Q: What is the target?

A: It is a DUF488 domain-containing protein, or possibly one domain of it, and the binder is an antibody Fv. All structures and binding effects here come from computation, not measurement.

Q: These are the starting sequences, numbered sequentially along each chain.

Target: MFKIKRVYDTPSKDDGFRVLVDRIWPRGLSKETARIDLWLREIAPSAGLRKWFGHDPAKWPTFKTRYEKELDSKSALIEELLTLEKNYGIVTLVYGARDTEHNNAVVLKEYLETRKKGRSLNNCSSH

Antibody: VH: QVQLQQSGTELMRPGASVKISCKAFGYNLRSEDINWMKQRPGQGLDWIGYIQLFIGYTTNNRKFKGKATLTVDRSSSTAYMELSSLTSEDSAVYYCARADEDGGEGLYWGQGTLVTVSA VL: DIVLTQSPTYLAVSLGQRATISCRASESVLDYDDNELHWYQQKPGQPPKLLIYRADNLKSGIPARFSGSGSRTDFTLTINPVETDDVATYYCQQDYSTVITFGSGTKLEIK

Here is the predicted structure of the unmutated complex.
Amino acid sequence: MFKIKRVYDTPSKDDGFRVLVDRIWPRGLSKETARIDLWLREIAPSAGLRKWFGHDPAKWPTFKTRYEKELDSKSALIEELLTLEKNYGIVTLVYGARDTEHNNAVVLKEYLETRKKGRSLNNCSSH
Amino acid sequence: QVQLQQSGTELMRPGASVKISCKAFGYNLRSEDINWMKQRPGQGLDWIGYIQLFIGYTTNNRKFKGKATLTVDRSSSTAYMELSSLTSEDSAVYYCARADEDGGEGLYWGQGTLVTVSA
Amino acid sequence: DIVLTQSPTYLAVSLGQRATISCRASESVLDYDDNELHWYQQKPGQPPKLLIYRADNLKSGIPARFSGSGSRTDFTLTINPVETDDVATYYCQQDYSTVITFGSGTKLEIK
Repeated sequence: MFKIKRVYDTPSKDDGFRVLVDRIWPRGLSKETARIDLWLREIAPSAGLRKWFGHDPAKWPTFKTRYEKELDSKSALIEELLTLEKNYGIVTLVYGARDTEHNNAVVLKEYLETRKKGRSLNNCSSH
Repeated sequence: QVQLQQSGTELMRPGASVKISCKAFGYNLRSEDINWMKQRPGQGLDWIGYIQLFIGYTTNNRKFKGKATLTVDRSSSTAYMELSSLTSEDSAVYYCARADEDGGEGLYWGQGTLVTVSA
Repeated sequence: DIVLTQSPTYLAVSLGQRATISCRASESVLDYDDNELHWYQQKPGQPPKLLIYRADNLKSGIPARFSGSGSRTDFTLTINPVETDDVATYYCQQDYSTVITFGSGTKLEIK
């Protein structure tokens, strides 16, 4: 199961394995207080894409499409996240953005769920 | 207390290989990346690459592809860098580094490992 | 790769005076509100030590006479007043891009 959670929200045992998916470490949080199990900075949107997006909700549909395209070239990291979910049961993608609906973790979670579902359909359709 | 401990000085011949270690200490080492840097005498700093200590994922500078191989031993929280086909150009101090705990992705550096390659 | 150009290469300053070191990036390192540009001090035989992170944040334990300023492509490290303990080489570094790069360094001396 993949979940998302803002890094500034209190960590919970229900979070399972906590993966920070931002390029930048959250301001004002030590590694001890953030309770991050894995910082996967290389899965984050590119610097150019982040600069262009600038947290502008009007750009959200294009941001989503462009970030999904970037993820297509990061299959090794996607497979690592799918393996973590298999091994730990719950993986929480942790992010810093204030906008809880229009951020990279939302896109990444949807991307991972689609890849996980596609793997299940392929297995079921084998003859 | 020491946060990174590197292996000692290496005196090597051309054509040989050398493996340098970097042991990480502290809280929650599974969240750590180890970066590697090269510094030749009187010259600046070159980033070699990094390795994620838990999953072993690596990113290398293209300048060091085929020269430097990064690995990790998860049980000992030790990162390794192997330099192959050594030449005099590989004579340098090699540093490992991790994100500084309260330095906003600024680096905390190990003490350095001197590698000398001579005939 | 983002090229960081430091100036001057060598800087001689009298005790008690101000030292100013420049770092220019070949492209902007501003990510949202943060400039991904850091400053280090390196003394002979020692590893680099973090002084300033994200352009203008003083690392805990570093004397307040060190300060950083600038944004996007143009950055400055200021030491005021200069003390004998400041004799060292200073580097800027960016991690805005995946490939980490360093400035060529500025060697500070007391004249």

Where is the site?

A: It spans target loops bearing Ile24, Trp25, Leu38 and Trp39, with helices contributing charged residues such as Lys31, Arg41, Glu42 and Arg50.

Q: What do heavy-chain Y50R and light-chain Y32S do?

A: The mutant is more likely to bind, by the model. In CDR-H2, a tyrosine resting against target Glu42 becomes an arginine that forms a salt bridge with it, despite nearby target Arg23 and Arg41. Heavy-chain Thr59 also gains a hydrogen bond to that glutamate. In CDR-L1, serine gives up tyrosine's packing against target Arg50 and His55. Neither substitution can be credited alone, and both enter the working design.

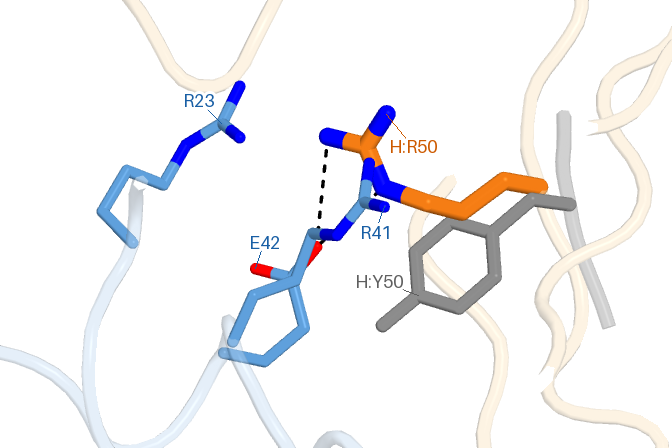
Heavy-chain Y50R beside target Arg23, Arg41 and Glu42, with the old side chain gray, the new one orange and target residues blue. Here and below, any dashes link polar atoms that lie close in one sampled model; a bond that most other predictions lack is treated as absent in the text.

Q: And heavy-chain N28K with E105D?

A: The model rates binding about as likely as for the working design. In CDR-H1, Lys28 trades a hydrogen bond to the target's Ile36 backbone for a salt bridge with target Asp37. In CDR-H3, the shorter Asp105 loses a salt bridge to target Arg23 and only grazes Ile24, Trp25 and Trp39. Gains and losses may cancel, and neither substitution is kept.

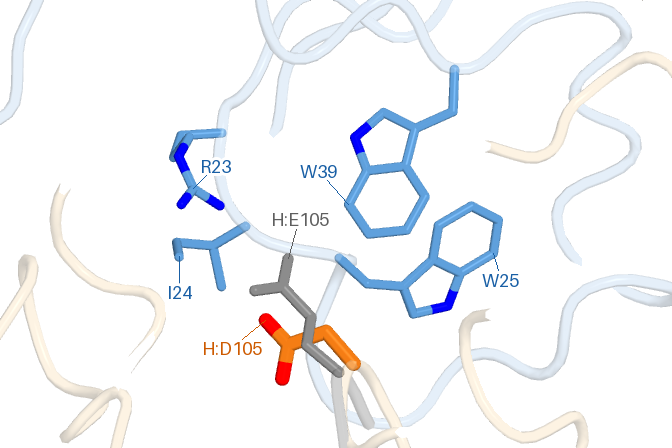
Heavy-chain E105D with target Arg23, Ile24, Trp25 and Trp39.

Q: What about heavy-chain S31L and I55L?

A: Predicted binding hardly changes, so the working design stays. Leu31 fits against target Trp25, Lys31, Ile36, Leu38 and Trp39, where serine made little contact. In CDR-H2, Leu55 keeps target Glu80 and adds Leu38. However, heavy-chain Gln52 and Thr59 lose contacts, perhaps offsetting the extra packing.

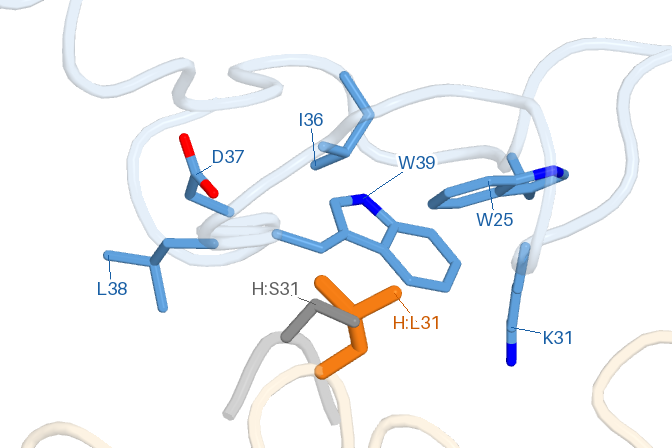
Heavy-chain S31L among target Trp25, Lys31, Ile36, Asp37, Leu38 and Trp39.

Q: How do heavy-chain D33E and light-chain S28A fare?

A: This mutant is about equally likely to bind, by the model, and is set aside. In CDR-H1, the longer glutamate keeps the salt bridge to target Arg41 and adds packing, but approaches the like charge of target Glu42. Light-chain position 28 only brushes target Lys51 either way.

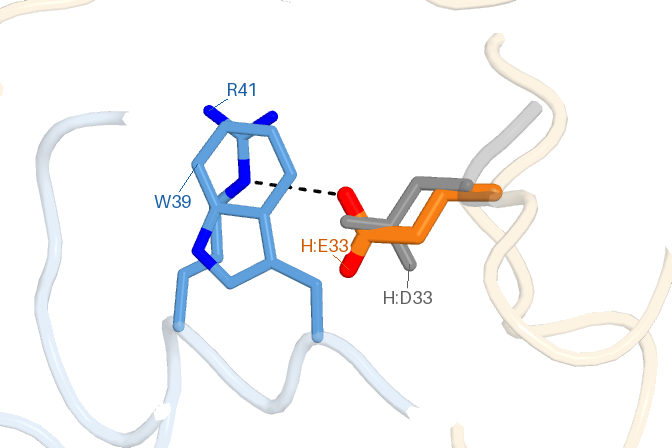
Heavy-chain D33E near target Trp39 and Arg41.

Q: What follows from heavy-chain R50N and A99Q?

A: The likelihood of binding stays level in the model, and neither is adopted. Asn50 loses the salt bridge to target Glu42, as Thr59 loses its hydrogen bond, but escapes target Arg23 and Arg41. In CDR-H3, Gln99 reaches target Trp39, whereas alanine only skimmed Lys31. The bridge thus seems dispensable in this combination.

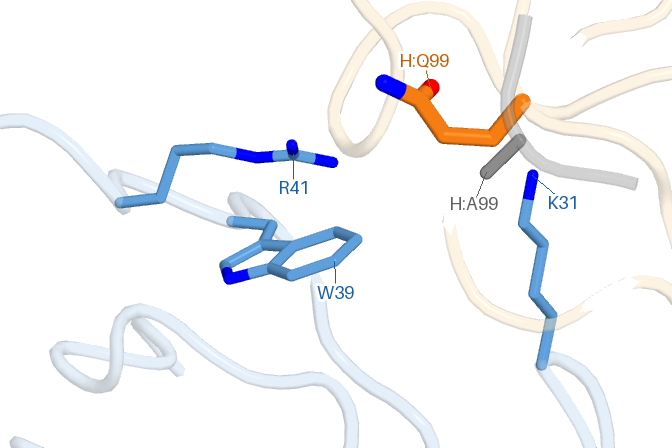
Heavy-chain A99Q with target Lys31, Trp39 and Arg41.

Q: And heavy-chain I55T with Y57F?

A: By the model, this one is less likely to bind, so it is dropped. Both CDR-H2 positions keep their target partners, Glu80 for position 55, and Glu42 and Leu77 for position 57. Heavy-chain Gln52 and Thr59 lose packing while Phe54 gains some. The missing tyrosine hydroxyl or the smaller, more polar threonine could be responsible.

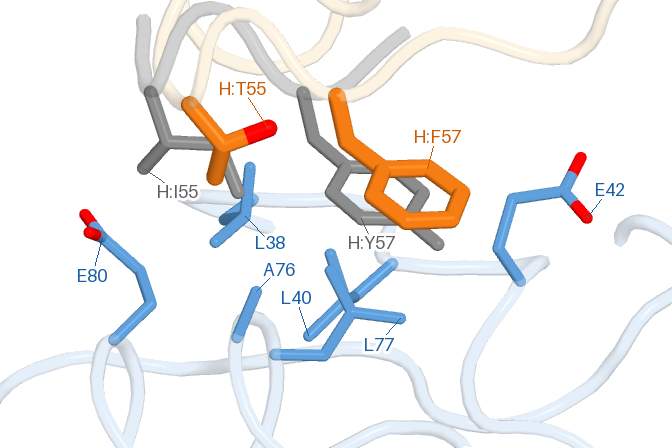
Heavy-chain Y57F and I55T with target Leu38, Glu42, Leu77 and Glu80.

Q: What of heavy-chain I55L with Y57H?

A: Binding again becomes less likely in the model, and the pair is discarded. Leu55 adds target Leu38 to Glu80, and His57 retains tyrosine's partners, so the contacts offer no clear explanation. Since I55L was tolerated alongside S31L, and both mutants lacking Tyr57 fare worse, the tyrosine probably matters.

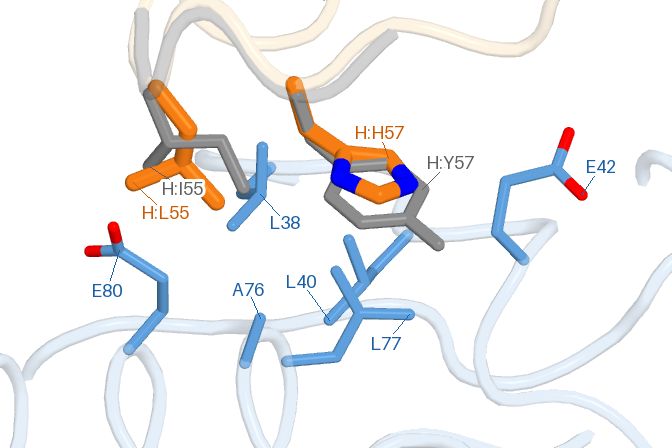
Heavy-chain I55L and Y57H with target Leu38, Glu42, Leu77 and Glu80.

Q: What happens with light-chain S28I and E36D?

A: The model finds binding neither more nor less likely, and neither is retained. In CDR-L1, Ile28 stays as marginal to target Lys51 as serine was. The shorter Asp36 withdraws from target Ile24, as does light-chain Asp31, suggesting that this packing contributes little.

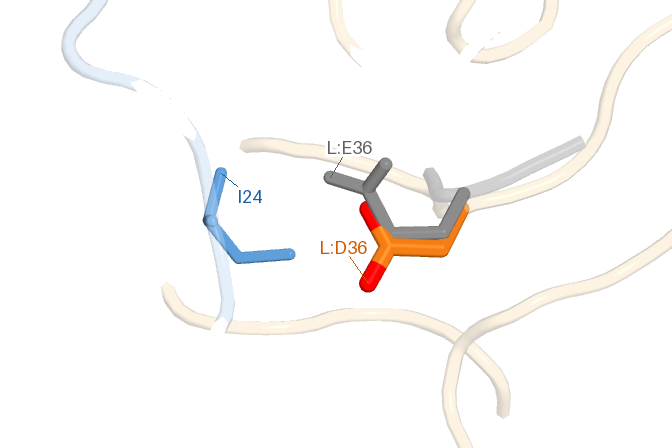
Light-chain E36D beside target Ile24.

Q: And heavy-chain R30G with light-chain D31N?

A: Its modelled chance of binding is much the same, so the working design stands. Glycine in CDR-H1 sacrifices a salt bridge to target Asp37 and a hydrogen bond to Tyr88. Light-chain Asn31 replaces a salt bridge to target Arg50 with a hydrogen bond and packing. Such charge pairs may be worth little if water competes for them.

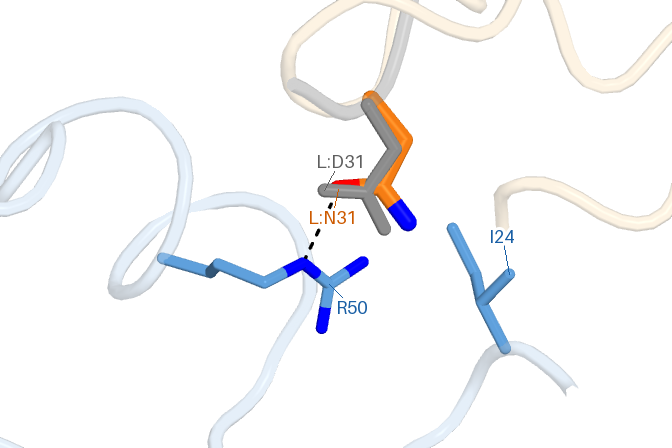
Light-chain D31N with target Ile24 and Arg50.

Q: What does heavy-chain N28Q do alone?

A: It leaves the mutant about as likely to bind, by the model, and is not kept. The longer amide loses the hydrogen bond to the target's Ile36 backbone, which therefore appears optional.

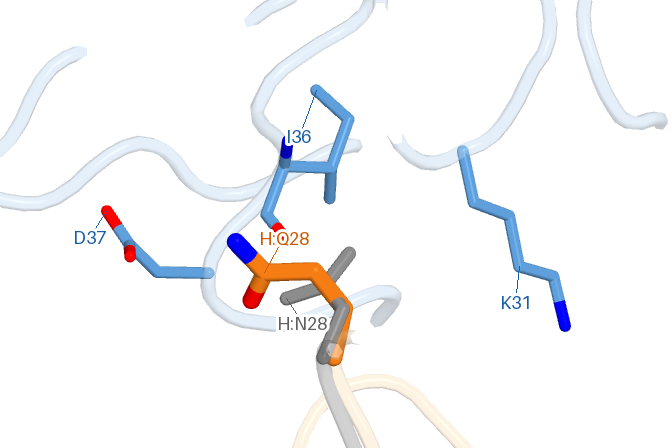
Heavy-chain N28Q near target Lys31, Ile36 and Asp37.

Q: And light-chain S32T?

A: Predicted binding is essentially unchanged, and serine stays. It only grazes target His55, and threonine makes no lasting contact, so little seems to be at stake.

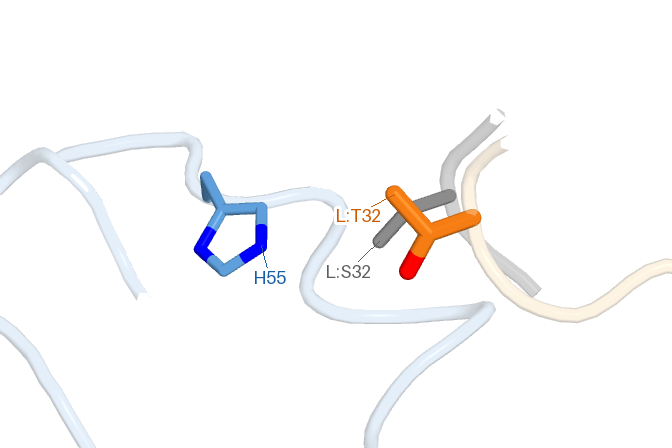
Light-chain S32T near target His55.

Q: What about heavy-chain S31I with G104M?

A: This mutant is more likely to bind, the model says, and becomes the working design. Ile31 packs against target Trp25, Lys31, Ile36, Leu38 and Trp39, far beyond serine's reach. In CDR-H3, a glycine without stable contact becomes a methionine lying against target Trp25, Lys31 and Trp39. Covering these rings and the lysine's hydrocarbon stem plausibly outweighs contacts lost by heavy-chain Asn28 and Glu105. Leu31 reached the same residues without a gain, which hints at a role for methionine, though neither substitution is isolated.

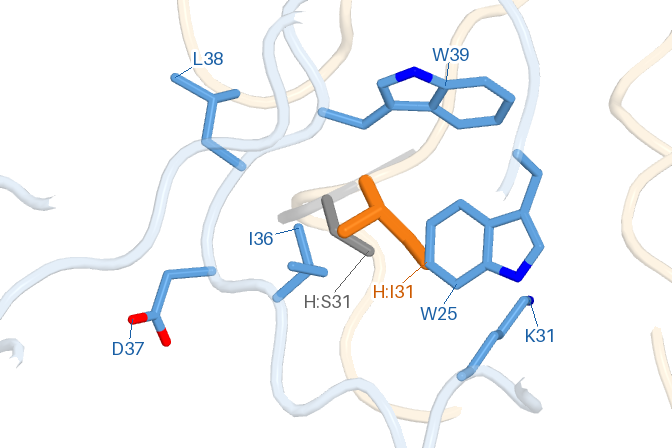
Heavy-chain S31I among target Trp25, Lys31, Ile36, Asp37, Leu38 and Trp39.

Q: How does heavy-chain D102P fare?

A: The model makes it more likely to bind, and it is carried forward. Aspartate had no persistent contact, and proline scarcely meets target Leu29 and Ser30. Elsewhere, heavy-chain Tyr27 gains packing against target Lys31 and Glu32 and a backbone hydrogen bond to that lysine, while heavy-chain Ile31 loses target Trp39. The benefit may be indirect, from stiffening CDR-H3 or removing a charge.

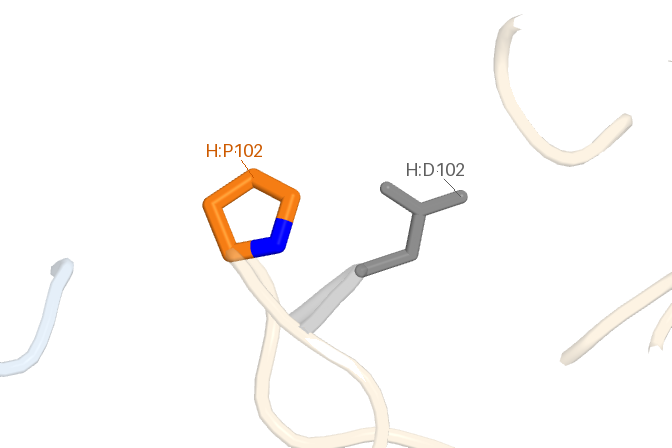
Heavy-chain D102P, with no target residue near enough to be drawn.

Q: And heavy-chain A99E with light-chain N57K?

A: Together they make binding less likely, by the model, and are left out. Glu99 forms a salt bridge with target Arg41 where alanine had no firm contact, but heavy-chain Tyr27 loses its hold on target Lys31 and Glu32. Position 57 in CDR-L2 stays clear of the target either way. The new bridge may not repay the rearrangement, though either substitution could be the cause.

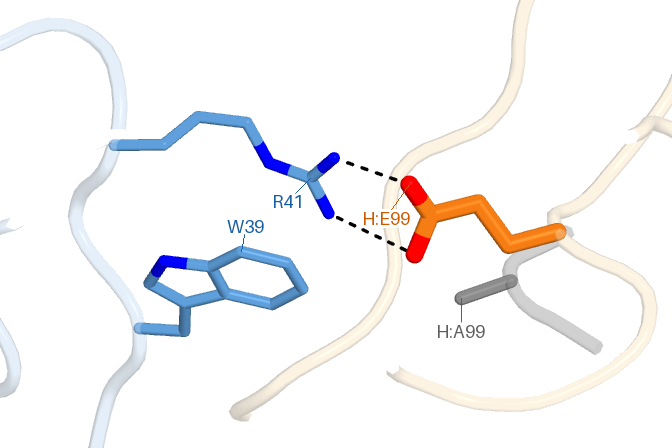
Heavy-chain A99E near target Trp39 and Arg41.

Q: Which design is best overall?

A: It carries heavy-chain S31I, Y50R, D102P and G104M with light-chain Y32S. By the model, it is far more likely to bind than the starting antibody, and its interface is confidently predicted.

Final sequences: VH: QVQLQQSGTELMRPGASVKISCKAFGYNLRIEDINWMKQRPGQGLDWIGRIQLFIGYTTNNRKFKGKATLTVDRSSSTAYMELSSLTSEDSAVYYCARADEPGMEGLYWGQGTLVTVSA VL: DIVLTQSPTYLAVSLGQRATISCRASESVLDSDDNELHWYQQKPGQPPKLLIYRADNLKSGIPARFSGSGSRTDFTLTINPVETDDVATYYCQQDYSTVITFGSGTKLEIK

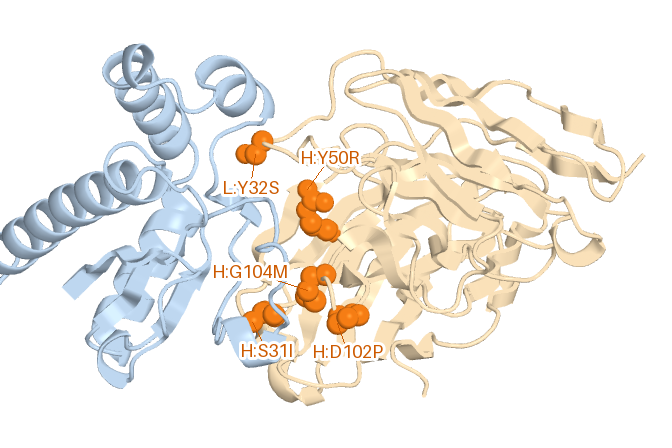
The final complex, target pale blue and antibody pale orange, with side chains that differ from the start as orange spheres.

Q: What does this target want from a binder?

A: The predictions favor hydrophobic side chains at heavy-chain 31 and 104 together, covering target Trp25, Lys31, Leu38 and Trp39, with proline at 102. They favor keeping heavy-chain Tyr57 against target Glu42 and Leu77, with isoleucine or perhaps leucine at 55. Heavy-chain Arg50 suits target Glu42 but appears replaceable. Acidic residues at heavy-chain 32, 33 and 101 and light-chain 31 and 34 complement the target's positive charges. The predictions argue against replacing Tyr57, and against adding a salt bridge at the expense of existing packing.